# Tuning a helical minibinder, mutation by mutation

The starting design is an 80-residue minibinder with three helices, and the predictions give it no settled position on its target, a mycothiol-dependent maleylpyruvate isomerase metal-binding domain-containing protein. Every structure here is computed, and each verdict on binding comes from rating a modelled interface, not from measurement.

Target sequence: MTTTGFTDPRPLYTRATEQAAALIKTVRPEQLAAPTPCTEFDVRGLLSHVVGGTRRIAVVGEGGDGLAVEPVAEGVADDGWAAAYDEVRVRALKAWASDERMTSRVRVPWGEVPGHAALSGYVMEIVTHTWDLAEAVGHPHELDPELAEFALANAQRVLPDSRPRDARTPFDDRREAPEGADAYGRLAAWLGREPLSRA

Starting design: SEELEDLIAYYGAQFMFRPPYDPKKRELLKKMQKIQDEFIEALEDDDDESDEELEELEKNFEEGMEETQDALQKLYDEED

In silico complex, binder last:
């Protein structure tokens, strides 16, 4: 829906969730305790947040209140993460399919925003967490750099250098991207994340 | 407007990756939703607002949002 003053995020969200689903299928149970660049989560915690967060995204797209849904999936067997994610991503893609959803307001946990703005932020979220997971499990698949460029543009708009990242921001200060960093390295640096390979 | 959308996104991004898990944090996020709802209603209900009246509404919105975010951040800081 490029004629309404925004880039339509739906094709990007579809691709981003397909990329995440493919990566999640590669996760082995013995990797679930491994650390991720998202320092609050090991792999199990990250998967729980990704599945539960995607359920929240589906509810928001269905017209529900995002605050009513915890972004945590409980009760998922150690070998059940791929199936759990496929279920919630299919639900989310259905919930966000209509043109009306892109311009109508949706109820995210912090307020009401146009649907396209919410879904653009959700693209940034899942792209970032897919990179977190890929770092933790050794990058078995190449990640699509176009998705990271979109996520970075979104991150730069919502977390610009002109606004503070003090105690009110859950991101560390931006980092300088290494010379020659790819799109994911630049995104991670903008969000204050450190790649695991550097430790 | 685009400026309003950016401001809402700025406040929202701070919690995209830090979900609330307890009732105190949920109540503060409900307060944020209410502040935004009231601001939007004020903009939609008033036909003849001057530039000065609009600036005052935006200032009050920003102050309410910042106060609520400070309270929410304090709860996160009390966690280890």
């Amino acid at each position: 829906m490029t004629t309404t003053g925004f880039t339509d995020p739906r094709p990007l969200y579809t691709r981003a969730t397909e990329q995440a689903a493919a990566l999640i299928k590669t996760v082995r149970p013995e990797q679930l305790a491994a650390p991720t660049p998202c320092t609050e989560f090991d792999v199990r915690g990250l998967l729980s947040h990704v599945v539960g967060g995607t359920r929240r995204i589906a509810v928001v797209g269905e017209g529900g209140d995002g605050l009513a849904v915890e972004p945590v999936a409980e009760g998922v067997a150690d070998d059940g993460w791929a199936a759990a994610y496929d279920e919630v991503r299919v639900r989310a893609l259905k919930a966000w399919a209509s043109d009306e959803r892109m311009t109508s307001r949706v109820r995210v946990p912090w307020g009401e925003v146009p649907g396209h703005a919410a879904l653009s932020g959700y693209v940034m979220e899942i792209v970032t967490h897919t990179w977190d997971l890929a770092e933790a499990v050794g990058h078995p698949h190449e990640l699509d750099p176009e998705l990271a460029e979109f996520a970075l543009a979104n991150a730069q708009r919502v977390l610009p250098d002109s606004r503070p990242r003090d105690a009110r921001t859950p991101f560390d200060d931006r980092r300088e991207a290494p010379e020659g960093a790819d799109a994911y390295g630049r995104l991670a640096a903008w969000l204050g994340r450190e790649p695991l390979s550097r430790a | 407007s685009e400026e309003l959308e950016d401001l809402i996104a700025y406040y929202g991004a701070q919690f995209m990756f830090r979900p609330p898990y307890d009732p105190k944090k949920r109540e503060l996020l409900k307060k944020m939703q209410k502040i935004q709802d009231e601001f939007i209603e004020a903009l939609e209900d008033d036909d003849d607002e001057s530039d000065e009246e609009l600036e005052e509404l935006e200032k009050n919105f920003e102050e309410g949002m910042e106060e609520t975010q400070d309270a929410l951040q304090k709860l996160y800081d009390e966690e280890d």

Each step mutates the current lead, meaning the best design so far, and is compared with it. Mutated residues always belong to the binder, and target residues are marked as such.

## Step 1

What does Q73->M do in helix 3? With the binder unplaced, Q73 has no known partners.

Predicted binding is about the same, and the starting design stays. Trading an amide for a flexible hydrophobic chain leaves the placement uncertain.

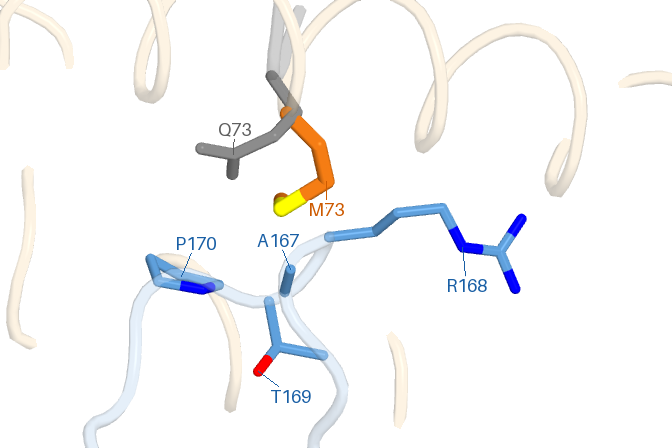
Q73->M near target A167, R168, T169 and P170, with the old side chain gray, the new one orange and target residues blue. The close-ups each come from a single predicted structure, whose polar contacts are dashed; only those that persist from model to model count as bonds in the text.

## Step 2

How does the binder fare with I40->H in helix 2 plus E66->Q and D70->W in helix 3? None of the old residues has a reliable contact.

Expected affinity hardly moves, so the mutations are dropped. Even with two acids gone and a large ring added, no dependable pose appears.

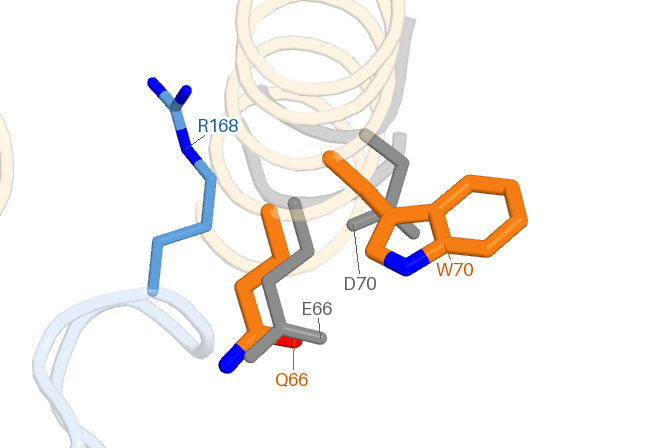
D70->W and E66->Q beside target R168.

## Step 3

What follows from E5->F in helix 1 with M65->I and Q73->D in helix 3? Their original contacts are unknown.

This variant is predicted to bind worse and is set aside. It too lacks a trustworthy pose, so contacts cannot explain the decline.

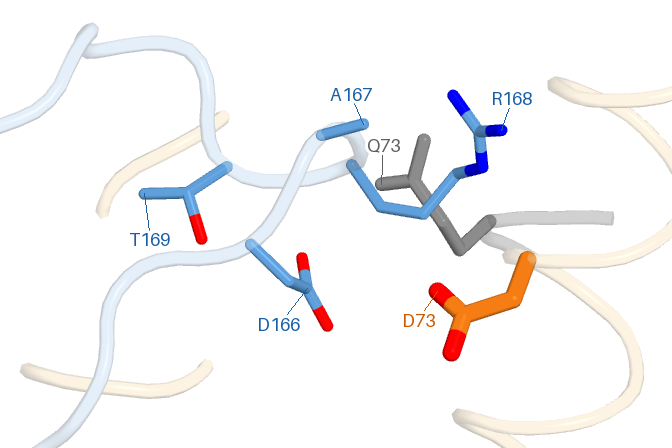
Q73->D with target D166, A167, R168 and T169.

## Step 4

What about D6->L in helix 1, Y21->F in the following loop and Q33->K in helix 2? No partners can be assigned to the old side chains.

The trio is expected to reduce affinity and is not kept. It removes an acid and a hydroxyl and adds a positive charge, but without a firm placement the cause stays open.

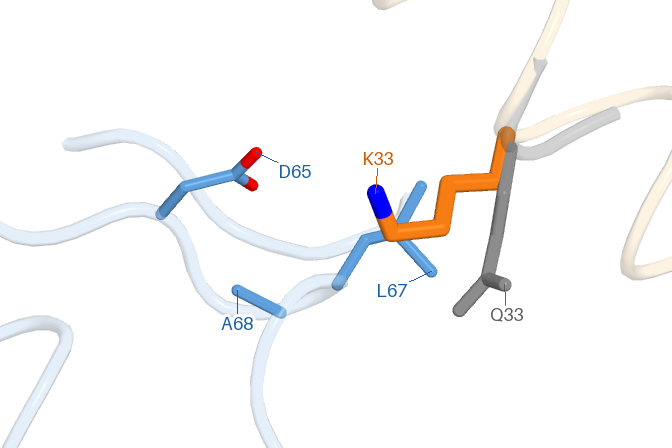
Q33->K near target D65, L67 and A68, with the old binder laid onto the new pose.

## Step 5

How does helix 1 take L7->K and A9->G? Neither old residue has an established target contact.

Predicted binding worsens, and the starting design remains the current lead. The variant's contacts are uncertain too. Glycine tends to loosen helices and lysine is a poor substitute for leucine in packing, so a less stable fold is one possibility.

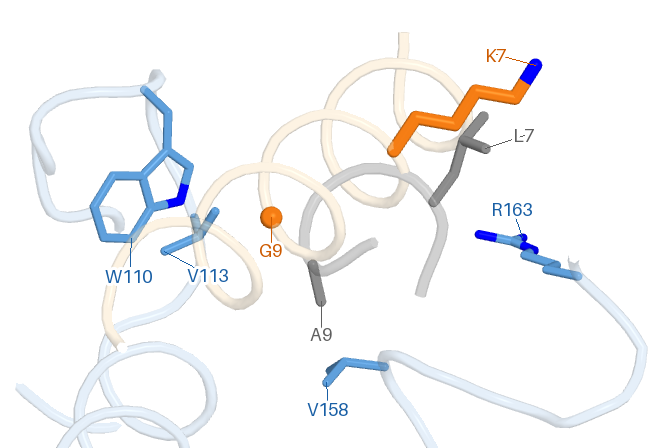
A9->G and L7->K with target W110, V113, V158 and R163.

## Step 6

What comes of D6->E and I8->V, also in helix 1? What the old residues touch is unresolved.

Affinity is expected to stay roughly level, and neither mutation is retained. Each adds or removes one carbon while preserving the chemistry, and the binder still finds no clear seat.

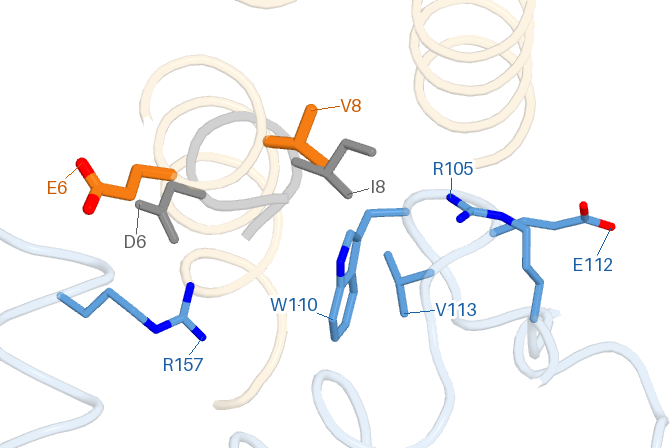
I8->V and D6->E with target R105, W110, E112, V113 and R157.

## Step 7

What is the effect of P19->E in the loop, R26->E in helix 2 and E66->D in helix 3? Again, the original contacts are undefined.

The variant is predicted to bind about as well as the current lead, which stays. The extra negative charge produces no definite pose.

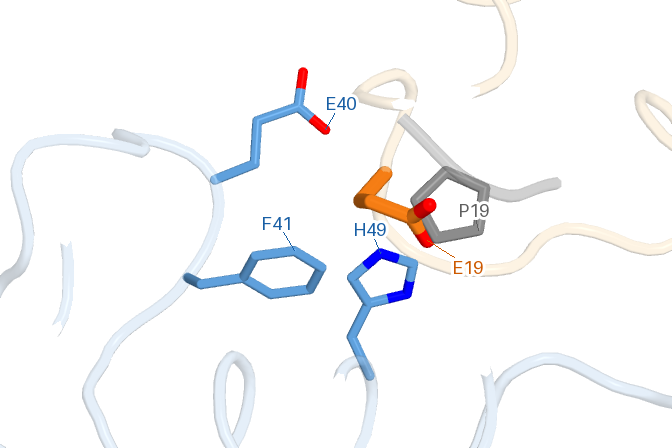
P19->E near target E40, F41 and H49, with the old binder laid onto the new pose.

## Step 8

What do M32->A and D37->N do in helix 2? Neither old residue has a known partner.

The pair is expected to enhance affinity and becomes the current lead. The binder now has a defined pose, in which N37 hydrogen-bonds to the backbone of target E112 and A32 grazes target W110. Removing an acid near that glutamate may relieve repulsion, and alanine may leave room for the tryptophan, but the effects cannot be separated.

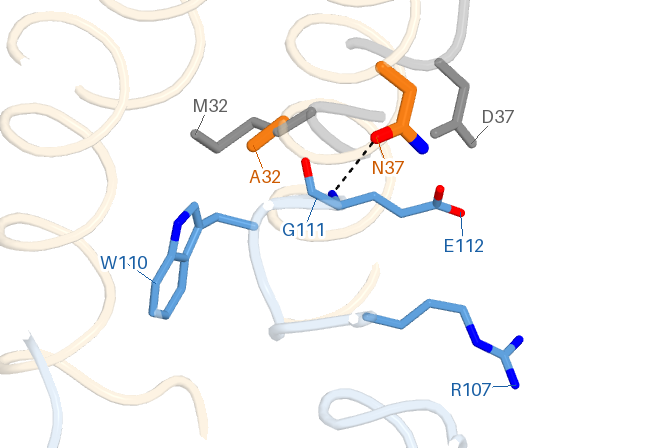
D37->N and M32->A with target R107, W110, G111 and E112.

## Step 9

How do L4->V and Q14->V play out in helix 1? L4 makes no lasting target contact, while Q14 brushes target V158, L159, T169 and P170.

This design is predicted to bind better, and both mutations carry forward. V4 also lacks a steady contact, but V14 packs against target P170. Binder A9 gains target V158, and binder Y10 shifts from that residue to target L159. A compact hydrophobic side chain plausibly suits the proline better than an amide does, though V14 is not tested alone.

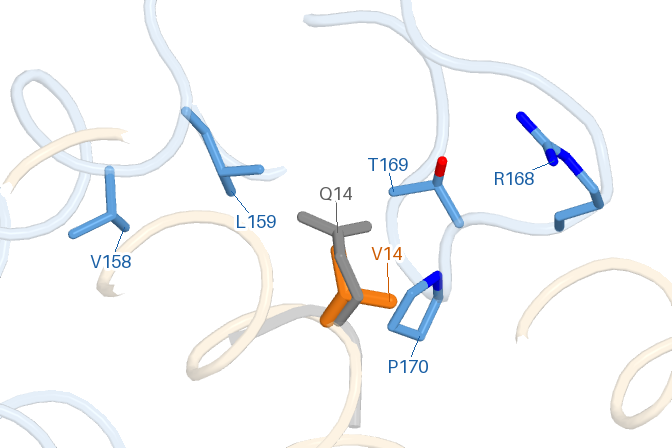
Q14->V among target V158, L159, R168, T169 and P170.

## Step 10

What happens with V14->W alone? The valine rests against target P170.

The mutation is expected to reduce affinity sharply, so valine stays. The binder loses its defined pose. Since both glutamine and valine fit here, tryptophan's rigid double ring is probably too large.

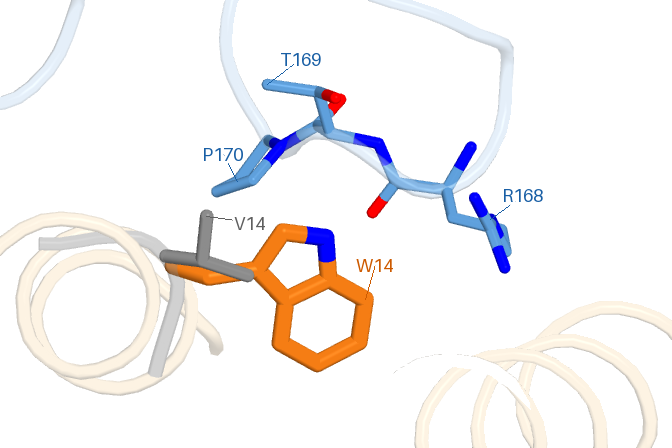
V14->W beside target R168, T169 and P170.

## Step 11

How about A9->V in helix 1 with E66->V in helix 3? A9 lies against target V158, and E66 forms a salt bridge with target R168.

The variant is predicted to bind far worse and is discarded. No reliable placement survives. Branched valine may crowd a spot sized for alanine, while the other valine cannot form the salt bridge. Either or both could be responsible.

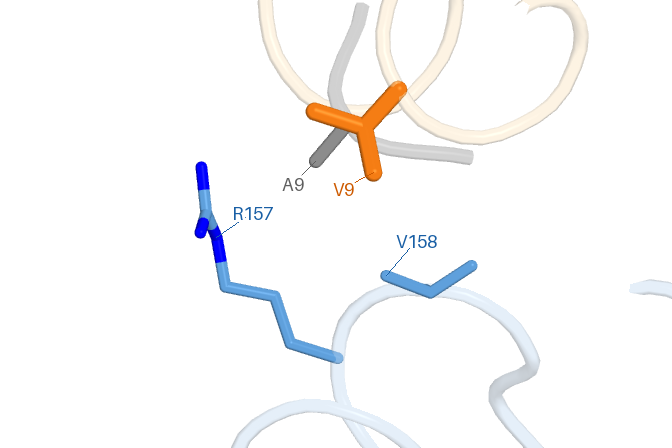
A9->V next to target R157 and V158.

## Step 12

What results from F17->K and R18->Y, where helix 1 meets the loop? F17 nestles among target M124, E125, H129, P170 and F171. R18 leans on target P170 and hydrogen-bonds to the backbone of target A167.

Expected affinity falls steeply, and the current lead stands. The pose becomes uncertain. Lysine probably fills the phenyl ring's largely hydrophobic site poorly, and tyrosine may miss arginine's backbone bond, though neither effect is isolated.

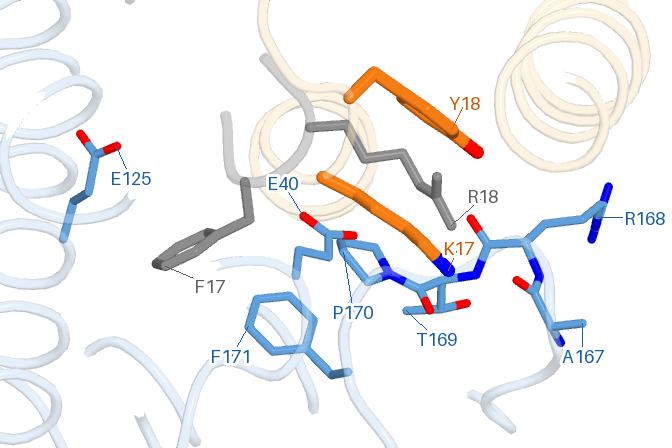
F17->K and R18->Y laid onto the earlier design's pose, with target E40, E125, A167, R168, P170 and F171.

## Step 13

Where do Q33->F and N37->H in helix 2, plus Q69->S in helix 3, leave the design? Q33 contacts target L67, P109, W110 and G111 and hydrogen-bonds to the target backbone at V108 and P109. N37 bonds to the backbone of target E112, and Q69 rests on target R168.

Together they are expected to reduce affinity greatly, and none is kept. The binder can no longer be placed with confidence. Rings may fit poorly where amides met the target backbone, and serine may fall short of the arginine, but each one's share is unknown.

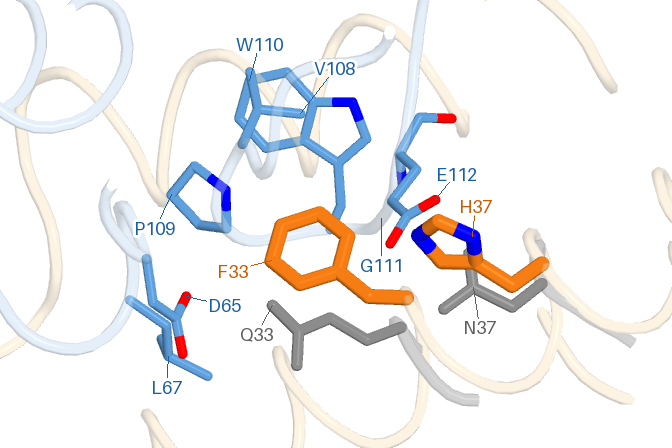
Q33->F and N37->H laid onto the earlier design's pose, with target D65, L67 and V108 through E112.

## Step 14

What do E5->L and G12->S bring to helix 1? E5 only skims target R157, as G12 does target W110.

The result is predicted to bind worse, so both are dropped. L5 has no persistent contact, while S12 packs against and hydrogen-bonds to target W110. Binder R26 loses its packing with target L67. That loss, or removing an acid near the target arginine, may outweigh the new hydrogen bond.

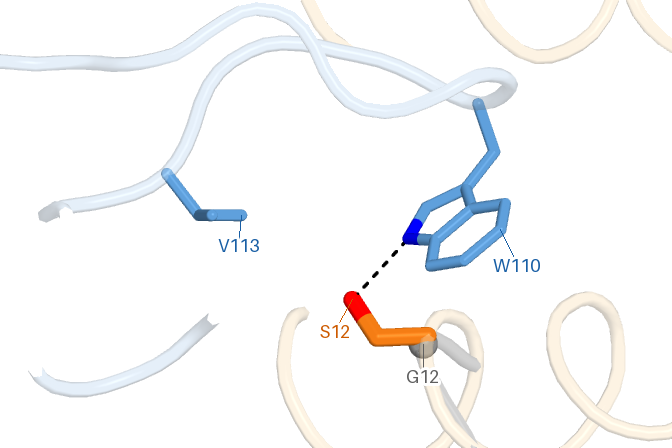
G12->S with target W110 and V113.

## Step 15

What does E66->I do by itself? The glutamate pairs with the positive charge of target R168.

It is expected to reduce affinity, and glutamate is retained. I66 scarcely reaches the arginine. Elsewhere, binder Y21 gains packing with target F41, and binder Q33 loses it with target P109. The missing salt bridge is the likely cost. Steps 2 and 7 alter this position with little effect, but in designs with no defined pose.

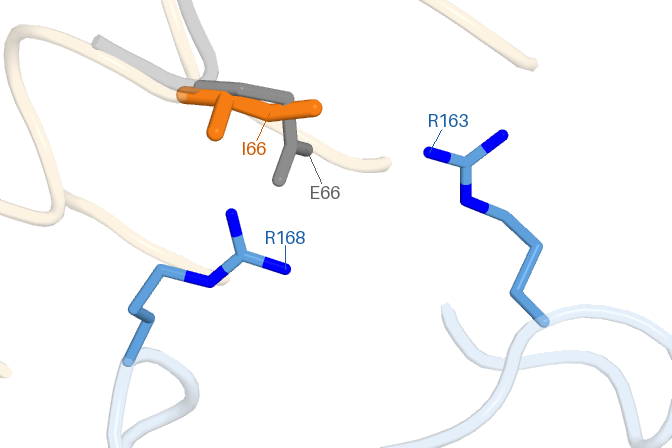
E66->I near target R163 and R168.

## Step 16

How does Q36->T fare in helix 2? Q36 lies along target W110 and G111 and hydrogen-bonds to the backbone of target E112.

The design is predicted to bind far better and becomes the current lead. T36 keeps both packing partners but bonds to the backbone of target W110 instead. In helix 1, D6 gains packing with target R157, and A13 moves from target V158 to target F171. The shorter side chain may let the binder sit more snugly against this target loop.

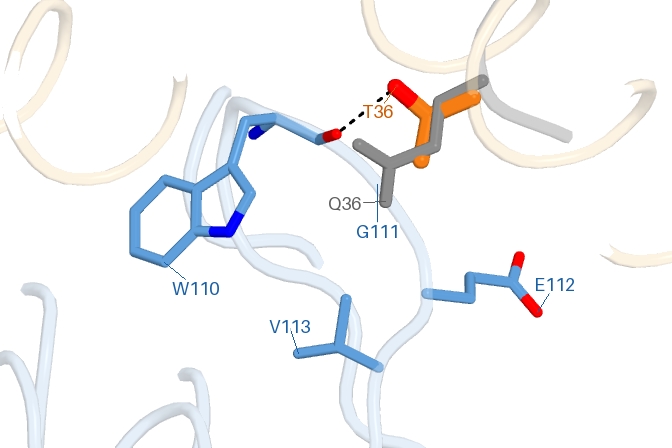
Q36->T beside target W110, G111, E112 and V113.

## Step 17

What comes of one mutation per helix, D6->N, Q33->S and Q69->L? D6 packs and forms a salt bridge with target R157. Q33 touches target L67, P109, W110 and G111, and hydrogen-bonds to target D65 and the backbone of target V108. Q69 rests on target R168.

The combination is expected to enhance affinity, and all three carry forward. N6 packs and hydrogen-bonds with target R157, L69 stays against target R168, and S33 only brushes target V108 through G111. Binder V14 gains target T169, binder Y21 gains target P71, and binder R18 forms a salt bridge with target E40. A smaller residue at binder position 33 may allow this resettling. That would fit the setbacks with lysine and phenylalanine there, but no variant isolates it.

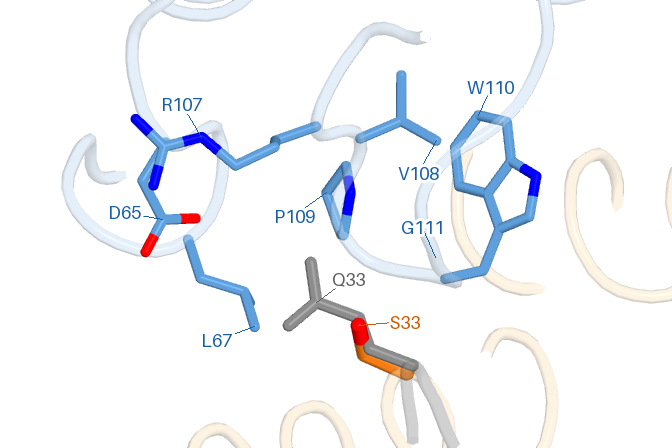
Q33->S with target D65, L67 and R107 through G111.

## Step 18

What is the effect of F15->Y in helix 1 and R26->K in helix 2? F15 packs against target W110, and R26 forms a salt bridge with target E70.

Predicted binding is far worse, and the current lead holds. Both new residues keep those contacts, so the local picture does not explain the drop. Binder A13 swaps target F171 for V158, binder V14 loses target T169, and binder M16 loses target G121. Binder S33 gains packing with target W110 and a backbone bond to target G111. The pattern suggests that helix 1 shifts to a less favorable position.

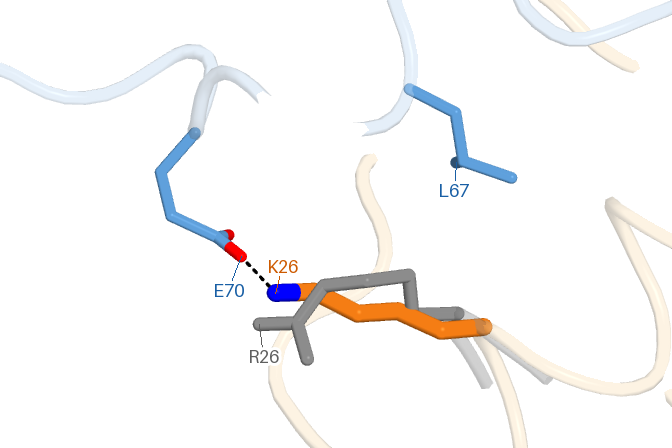
R26->K near target L67 and E70.

## The best design and what this target wants

The best design comes from step 17 and is predicted to bind far better than the start, with a confidently modelled interface. It carries L4->V, D6->N, Q14->V, M32->A, Q33->S, Q36->T, D37->N and Q69->L.

Final design: SEEVENLIAYYGAVFMFRPPYDPKKRELLKKASKITNEFIEALEDDDDESDEELEELEKNFEEGMEETLDALQKLYDEED

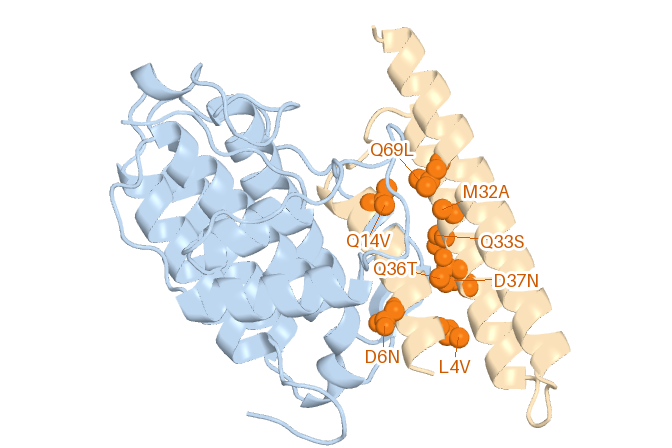
The whole final complex, with the target pale blue, the binder pale orange and side chains that differ from the start as orange spheres.

On helix 1, the predictions favor a closely fitted hydrophobic face. Small A9, A13 and V14 meet target V158, F171 and P170 respectively. Larger Y10 lies against target L159, F15 and M16 meet target W110, and aromatic F17 fills the site around target M124, H129 and F171. Polar N6 and Y11 hydrogen-bond to target R157 and R163. In the loop, R18 pairs with target E40, while P19 and Y21 pack against target P71.

On helix 2, they favor short polar side chains that bond to the target backbone from W110 to E112. T36 has the clearest support, since N37, A32 and S33 each arrive with other mutations. Binder R26 and E44 add salt bridges with target E70 and R105.

On helix 3, they favor acids at E62, E66 and D70 facing target R163 and R168, with L69 and Q73 packed along the latter.

The predictions disfavor tryptophan at binder position 14 and replacing the acid at 66 with a hydrophobic residue. Less certainly, because the mutations come in groups, they argue against added bulk at 9, 12, 33 and 37, against replacing F17 and R18, and against even the conservative pair F15->Y and R26->K.